A tryptophan sits in a loop of this target, a cyclophilin-like domain-containing protein from Oceanospirillales, offering its broad ring to a nanobody. Aromatic and acidic side chains share the site.

The target sequence: MRLVRAHLNALGIAMMLIPGIALSANPDTMEKTHTMNIVFDAGDQQIPATLEDSAAGRAFADMLPLTLELEDFGGGVEKIADLPTSLPDETASKGMKPAAGDITYYAPWGNLAIFRKGFKHASGLVRLGQFDADFSAIDRSGPIEVTIKRAE

The starting nanobody: DVQLVESGGGLVQPGGSLRLSCAYSGSIRPLFVTDWYRQAPGKERELVAGIRREGIFFADSTNYADSVKGRFTISRDSAKNTVYLQMNSLKPEDTAVYYCNARRSHREDKPNYWGQGTQVTVSS

In silico complex, binder last:
């Protein structure tokens, strides 16, 4: 009985090699945790957001940095701006039901649309991502200039 | 760049009708505000009718000068990138050069685009 416990303790020592695999705390891995993360710089606030790993999300990320003037639209339901080029719209026919903080593209008009509140399902909407934090600097009446850039 | 082309003007008798067209070309981008203006000889240019997009789920809103309400109708055909002004029950005082004006923003301080104008003459 005691010799079998000693062999189990030797197997327990083999589990110590797993903490030695903590060499997997690779700086490159830590740096890659911010892929597809973006920031909306609204002047006095920087608002983090995450883009979907989709054709539309990647294409939007590839045109950053962008400086846009967001303006009110749809009775204050959304903030909109033109984009310099079209985005992939393969999912536009399915559409989506927008929620507050959704960052979207309206394919029929080619504009960025940020939803301040939820609304009914709309064909033509393509979700790009969503804000990761309170976005009150954007969620207000009146035009606002933002610079959108990748997170470092 | 956006270019606006008016058409459909001409000579018509009082009580007649004309349909003006404002077609835009260049970049395929939404024009959120389109207005018709007119300028009669010796007068200032005046707003006649406007149409604006209100949102994905919202009907376009329209506005009219009091002098044309009930006689003129503004409309949009987005598939043709064209805004129309249907003018019915025309009067000699409707004689003017008609201009379309458009913006890609609801904001008045943003750049707008003018057409070259089309002449409407209402005369016996």
């Amino acid at each position: 009985m005691r010799l079998v416990r000693a062999h189990l303790n030797a197997l327990g020592i083999a589990m110590m090699l797993i903490p030695g695999i903590a060499l997997s705390a690779n700086p490159d891995t830590m740096e890659k945790t911010h892929t597809m993360n973006i920031v909306f710089d609204a002047g006095d606030q920087q608002i983090p957001a995450t883009l979907e790993d989709s054709a539309a999300g990647r294409a939007f990320a590839d045109m950053l940095p962008l400086t846009l003037e967001l303006e009110d639209f749809g009775g204050g339901v959304e903030k909109i701006a033109d984009l310099p080029t079209s985005l992939p719209d393969e999912t536009a026919s399915k559409g989506m039901k927008p929620a507050a903080g959704d960052i979207t593209y309206y394919a029929p008009w080619g504009n960025l649309a940020i939803f301040r509140k939820g609304f009914k399902h709309a064909s033509g909407l393509v979700r790009l991502g969503q804000f990761d934090a309170d976005f009150s600097a954007i969620d207000r009446s009146g035009p606002i200039e933002v610079t959108i850039k990748r997170a470092e | 760049d956006v270019q606006l082309v008016e058409s459909g003007g001409g000579l018509v008798q009082p009580g007649g009708s004309l349909r003006l067209s404002c077609a835009y070309s260049g970049s395929i981008r939404p024009l959120f505000v389109t207005d018709w203006y007119r300028q009669a000889p010796g007068k200032e240019r005046e707003l006649v009718a406007g149409i604006r997009r209100e949102g994905i789920f919202f009907a376009d809103s329209t506005n009219y000068a009091d002098s044309v309400k009930g006689r003129f109708t503004i409309s949009r055909d987005s598939a043709k990138n064209t805004v129309y002004l249907q003018m019915n029950s025309l009067k000699p005082e409707d004689t003017a050069v008609y201009y379309c004006n458009a913006r890609r923003s609801h904001r008045e301080d943003k750049p707008n685009y003018w057409g070259q104008g089309t002449q409407v003459t209402v005369s016996s």

Numbering runs sequentially along each chain, without an antibody scheme. The complexes are models and the binding outcomes are predictions drawn from them, so nothing here is measured. Each mutant is compared with the parent sequence, the best design so far.

## Mutant 1: His106

With leucine in place of the binder's His106, predicted affinity is lower. In the parent, this CDR3 histidine rests on target Phe73 and makes a backbone hydrogen bond to target Glu71. The mutant has no reliable pose, but leucine may be a poorer shape for that ring.

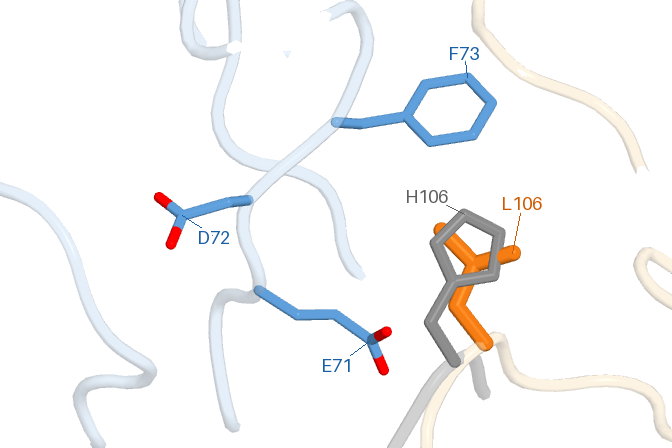
Leucine in place of His106 near Glu71 and Phe73, with the old side chain gray, the new one orange and target residues blue. Here and below, any dashes link polar atoms that lie close in one sampled model; only those that persist from model to model count as bonds in the text.

## Mutant 2: His106 and Glu108

Tyrosine in place of the binder's His106, with proline in place of Glu108, is expected to give a weaker binder. Glu108 has no steady target contact, and the mutant's pose is uncertain. Tyrosine could be too large beside target Phe73, or proline could distort CDR3.

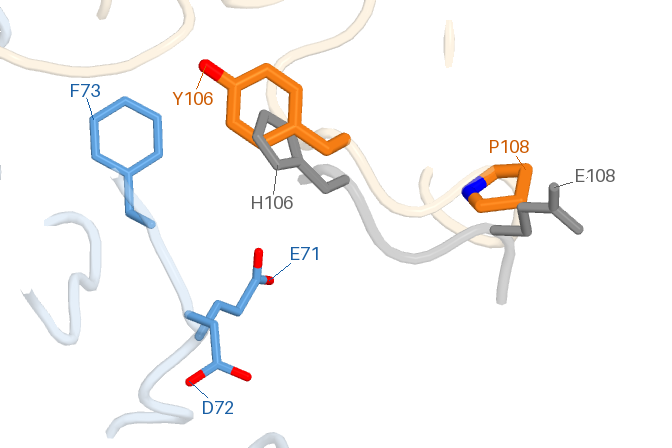
Tyrosine at 106 and proline at 108, with target Glu71, Asp72 and Phe73.

## Mutant 3: Glu54

Arginine in place of the binder's Glu54 lowers predicted affinity. This CDR2 residue bonds to target Gly74 backbone to backbone, which arginine could also do in principle. That contact therefore doesn't explain the loss, and no dependable pose emerges to clarify it.

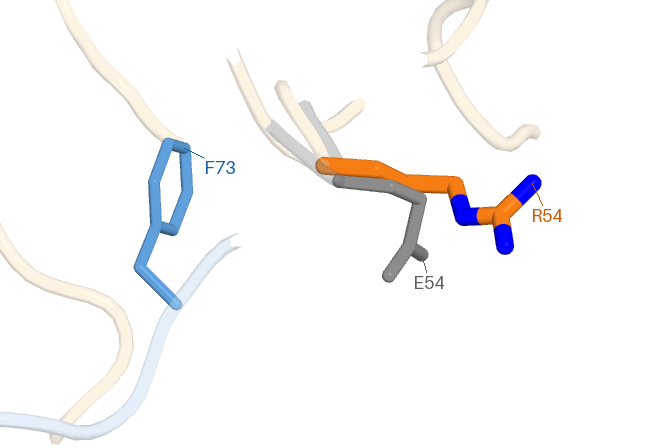
Arginine in place of Glu54, near target Phe73.

## Mutant 4: Phe32 and Phe58

A binder with tyrosine in place of Phe32 and leucine in place of Phe58 is expected to be weaker. In the parent, Phe32 of CDR1 lies against target Phe73 and Ile80, while Phe58 of CDR2 covers Gly74. The mutant cannot be placed reliably, and either edit could be responsible.

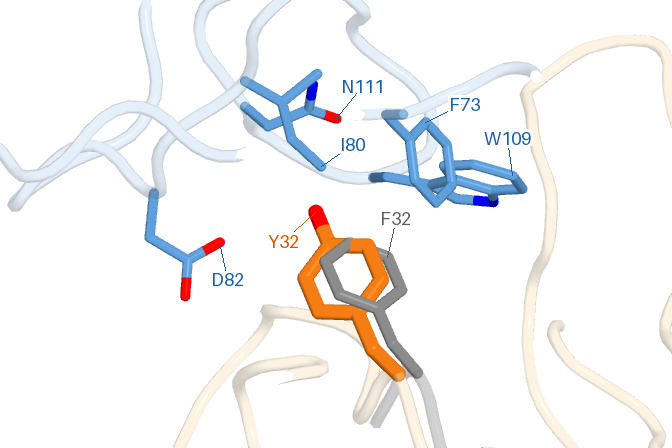
Tyrosine in place of Phe32, among target Phe73, Ile80 and Trp109.

## Mutant 5: Glu54 and Ile56

Predicted affinity is much lower with leucine in place of the binder's Glu54 and proline in place of Ile56. The parent's Ile56 nestles against target Tyr106 and Trp109. The new pose is unresolved, but proline restricts the backbone and might disturb both that packing and the nearby bond to Gly74.

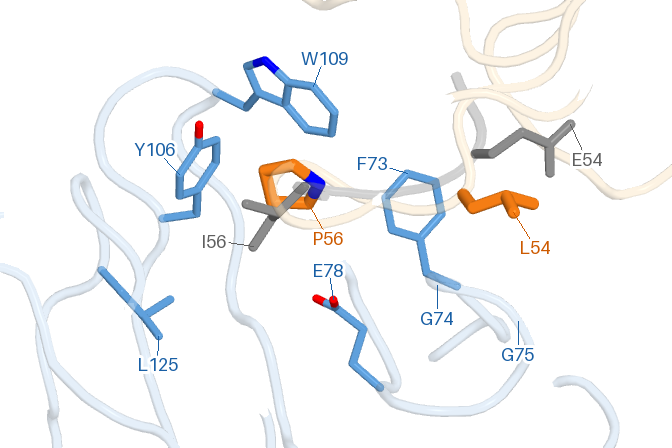
Leucine at 54 and proline at 56, with target Gly74, Tyr106 and Trp109.

## Mutant 6: Glu54 and Ile56

Arginine in place of the binder's Glu54, paired with phenylalanine in place of Ile56, is expected to make a far weaker binder. No trustworthy pose results. Arginine alone costs less, which suggests that phenylalanine adds harm, perhaps by crowding target Tyr106.

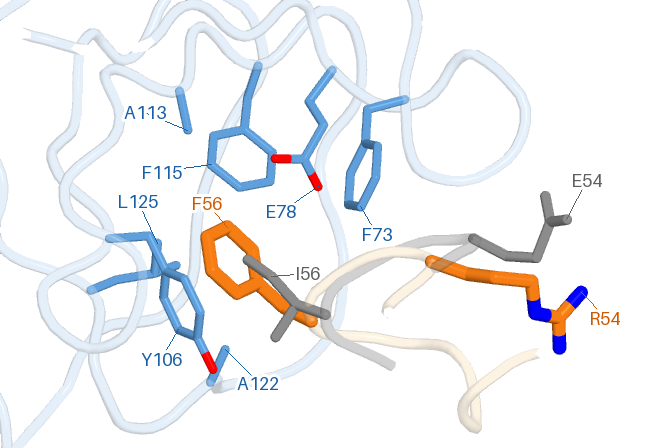
Arginine at 54 and phenylalanine at 56, with target Phe73, Tyr106 and Phe115.

## Mutant 7: Pro30 and Phe58

With valine in place of the binder's Pro30 and histidine in place of Phe58, predicted affinity is about unchanged. Valine takes over proline's contact with target Trp109, and histidine still covers Gly74. Binder Arg107 gains target Glu71, while binder Arg53 leaves Phe73. Both edited positions seem to allow some variation, but the parent stays.

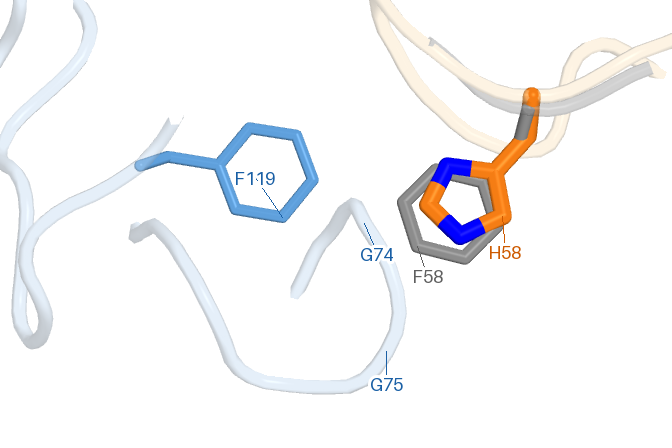
Histidine in place of Phe58, near target Gly74, Gly75 and Phe119.

## Mutant 8: Arg53 and Phe58

Lysine in place of the binder's Arg53 and glutamine in place of Phe58 give what is expected to be a stronger binder. Arginine touches target Phe73 and Trp109, whereas lysine keeps only Trp109, which binder Arg29 now meets too. Glutamine stays against Gly74, where its amide may suit the exposed backbone. Neither edit can take sole credit, and both carry forward.

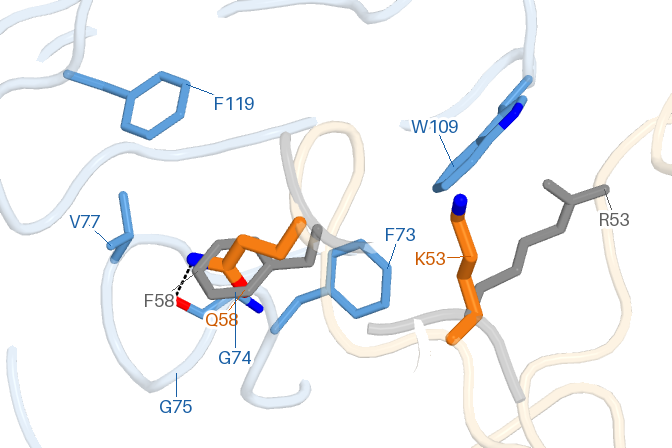
Lysine at 53 and glutamine at 58, with target Phe73, Gly74 and Trp109.

## Mutant 9: Phe32

Tyrosine in place of the binder's Phe32, this time alone, makes predicted affinity much lower. The parent's ring sits among target Phe73, Ile80 and Trp109, and the mutant finds no convincing pose. Only a hydroxyl is added, so this hydrophobic spot probably lacks room or a partner for it.

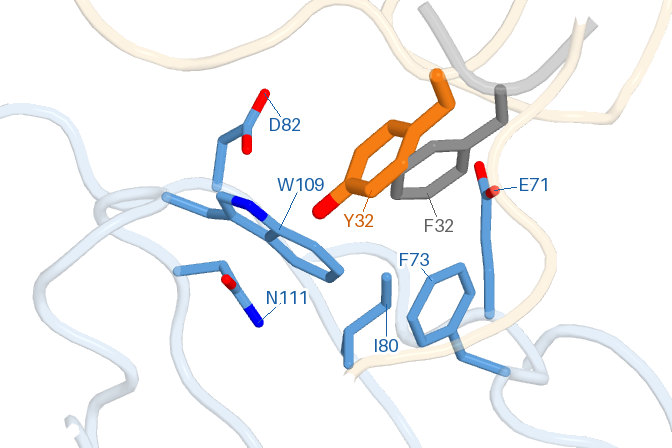
Tyrosine in place of Phe32, beside target Phe73, Ile80 and Trp109.

## Mutant 10: Phe32 and Glu54

A far weaker binder is expected from leucine in place of its Phe32 and arginine in place of Glu54. The pose is again uncertain. Leucine may underfill the space by target Phe73 and Ile80, though the arginine is already unfavorable by itself in the starting design.

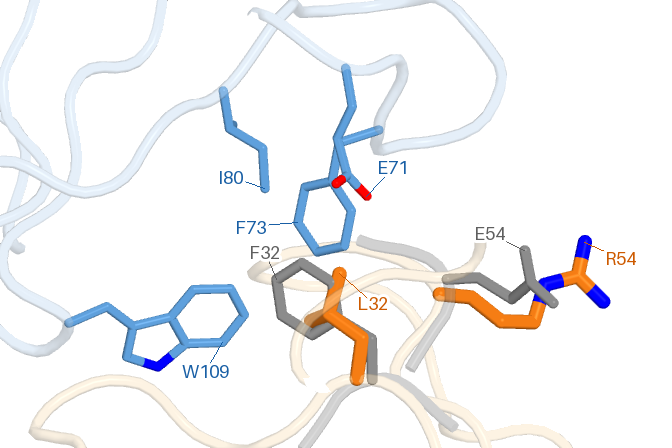
Leucine at 32 and arginine at 54, with target Phe73, Ile80 and Trp109.

## Mutant 11: Glu54 and Gly55

With aspartate in place of the binder's Glu54 and threonine in place of Gly55, predicted affinity drops steeply. Gly55 only grazes target Phe73, Gly74 and Trp109. Aspartate preserves the charge but shortens the reach, while threonine adds bulk and limits backbone angles. Without a credible pose, either could be the cause.

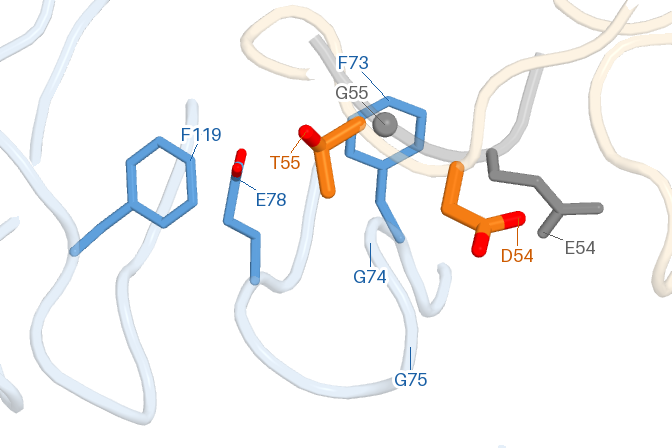
Aspartate at 54 and threonine at 55, with target Phe73, Gly74 and Glu78.

## Mutant 12: Leu31

Predicted affinity is higher with proline in place of the binder's Leu31. Neither residue steadily touches the target, but binder Ile28 now reaches target Trp109. Proline may act indirectly, holding CDR1 in a helpful shape. It joins the parent sequence.

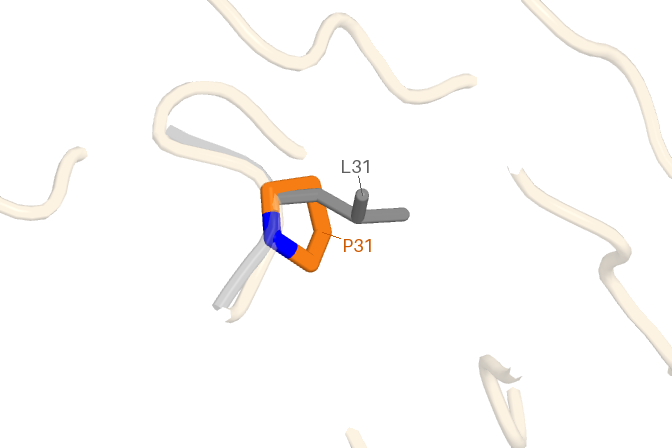
Proline in place of Leu31, with no target residue close enough to draw.

## Mutant 13: Ile56 and Arg104

Valine in place of the binder's Ile56, with glycine in place of Arg104, is expected to yield a much weaker binder. Valine offers less surface to target Tyr106 and Trp109, and glycine cannot make the arginine's salt bridge to Asp82. Both losses are plausible causes, but the mutant has no settled pose.

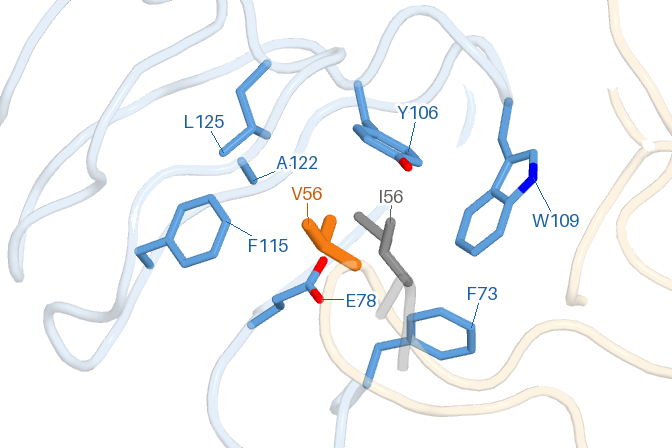
Valine in place of Ile56, near target Tyr106, Trp109 and Phe115.

## Mutant 14: Arg29 and Arg107

Glycine in place of the binder's Arg29 and serine in place of Arg107 raise predicted affinity. Arg29 pairs with target Asp82 and leans on Trp109, which glycine merely brushes. Arg107 pairs with Glu69 and touches Pro143, while serine holds no steady contact.

Binder Ile28 also leaves Trp109, but Phe32 gains target Asn111, Ile56 gains Glu78 and Phe57 gains Phe115. Shedding two long side chains may let the loops seat better, and binder Arg104 and Lys110 still serve the same two acids. The edits carry forward together.

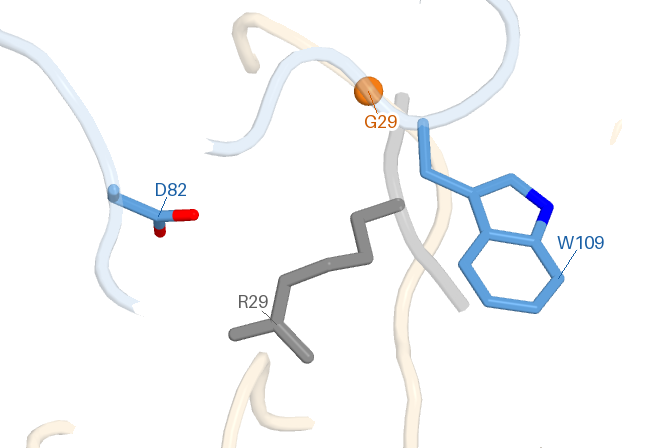
Glycine in place of Arg29, near target Asp82 and Trp109.

## Mutant 15: Arg104

Proline in place of the binder's Arg104 is expected to make a far weaker binder. Arginine forms a salt bridge with target Asp82 and a hydrogen bond to the backbone of Trp109, whereas proline only skims Pro108 and Trp109.

The pose shifts. Binder Pro30 and Ser105 form new hydrogen bonds with Trp109 and Ile28 meets Pro108, but Pro30 loses its packing on Trp109, and Phe32 leaves Ile80 and Asn111. The arginine appears to anchor the whole arrangement.

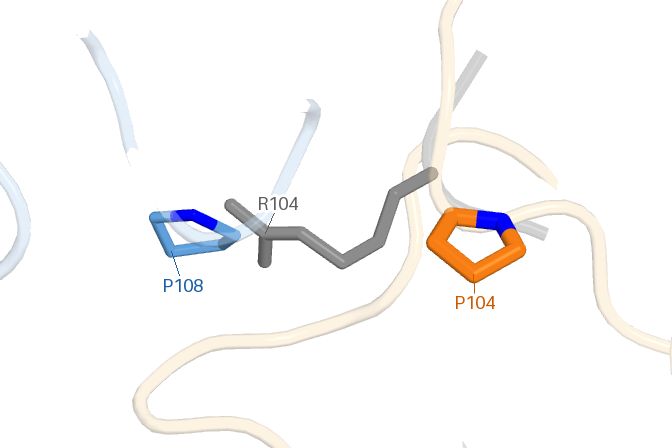
Proline in place of Arg104 near target Pro108, with the old binder laid onto the new pose.

## Mutant 16: Pro30 and Lys110

With leucine in place of the binder's Pro30 and valine in place of Lys110, predicted affinity is far lower. The parent's proline rests on target Trp109, and its lysine pairs with Glu69. No clear pose forms. Leucine may be too bulky, or removing the remaining salt bridge to Glu69 may be costly.

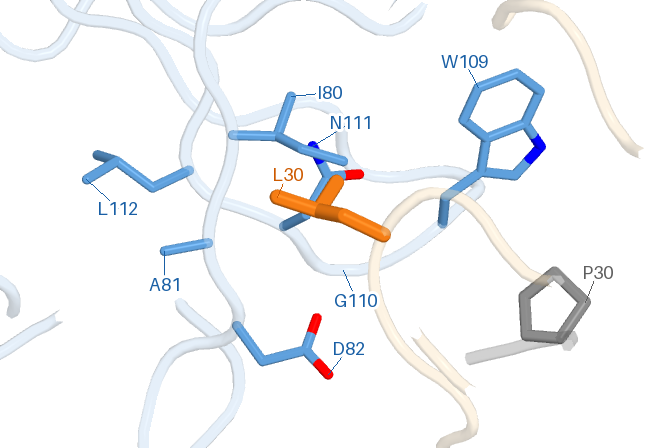
Leucine in place of Pro30, laid onto the parent's pose near target Ile80, Trp109 and Asn111.

## Mutant 17: Ile56 and Phe57

A much weaker binder is expected with proline in place of its Ile56 and tyrosine in place of Phe57. Ile56 lies against target Glu78 and Tyr106, and Phe57 among Pro98, Phe115, Phe119, Lys120 and Ala122. The mutant's placement is unreliable. Proline could bend the loop, or the hydroxyl could fit poorly in that largely nonpolar patch.

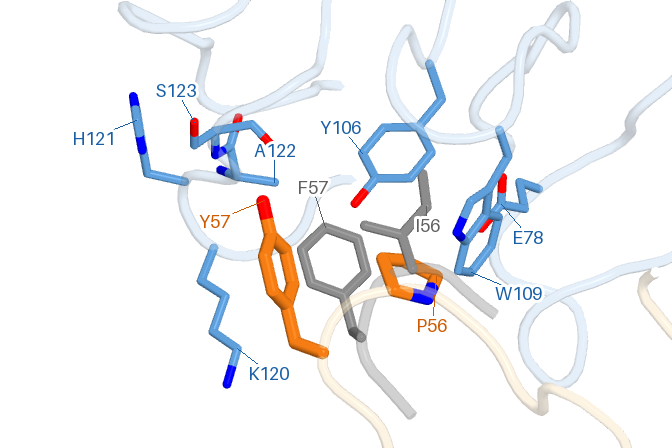
Proline at 56 and tyrosine at 57, laid onto the parent's pose near target Tyr106, Lys120 and Ala122.

## Mutant 18: Gly55

Glutamate in place of the binder's Gly55 sharply lowers predicted affinity. Glycine lightly touches target Phe73, Gly74, Glu78 and Trp109, and the mutant lacks a dependable pose. Together with the threonine mutant, this suggests little room for a side chain, and Glu78 may also repel the added charge.

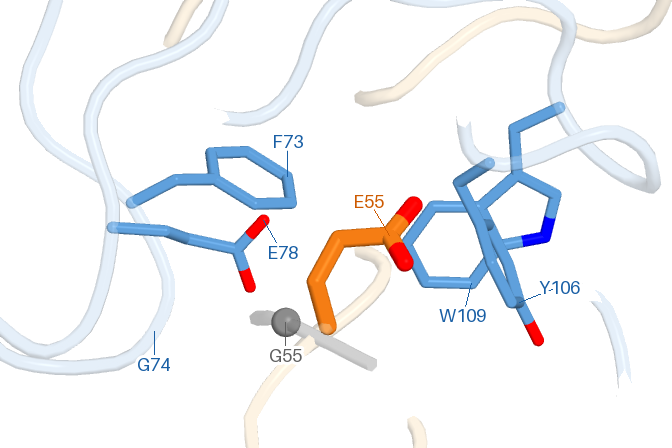
Glutamate in place of Gly55, laid onto the parent's pose near target Phe73, Glu78 and Trp109.

## What the target wants

The best design is mutant 14, which carries Gly29, Pro31, Lys53, Gln58 and Ser107. Its interface is confidently modeled, and its predicted affinity is far higher than the starting nanobody's.

Its sequence: DVQLVESGGGLVQPGGSLRLSCAYSGSIGPPFVTDWYRQAPGKERELVAGIRKEGIFQADSTNYADSVKGRFTISRDSAKNTVYLQMNSLKPEDTAVYYCNARRSHSEDKPNYWGQGTQVTVSS

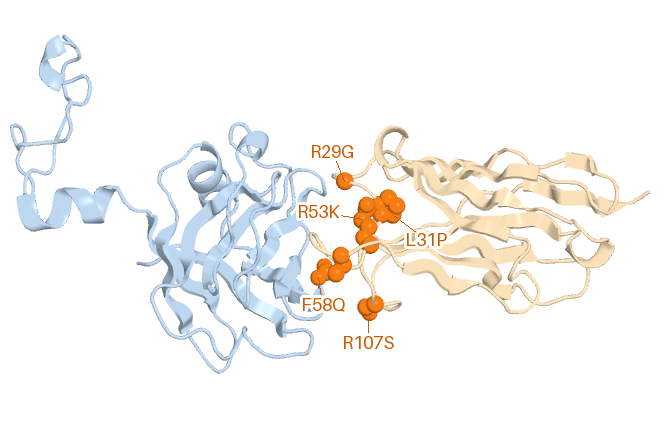
The final complex, with the target pale blue, the binder pale orange and side chains that differ from the start as orange spheres.

The predictions favor closely fitted hydrophobic side chains at the center: binder Phe32 against target Phe73, Ile80 and Trp109, Ile56 against Tyr106, and Phe57 by Phe115 and Phe119. Target Trp109 also takes a compact residue at binder position 30 and the chain of Lys53. Behind these contacts, proline at 31 is favored, probably for loop shape.

Around that center, the favored binder keeps Glu54 and Gln58 hydrogen-bonded to the backbone of target Gly74, with glycine at 55. Its Ser105 and His106 bond to target Glu71, while Arg104 pairs with Asp82 and Lys110 with Glu69. A second positive partner for each of those acids appears unnecessary.

The clearest things to avoid in the binder, by these predictions, are a hydroxyl on Phe32, glutamate at 55, proline at 104, arginine at 54 and leucine at 106. Replacing Ile56 also looks risky, although it is only tested alongside other edits.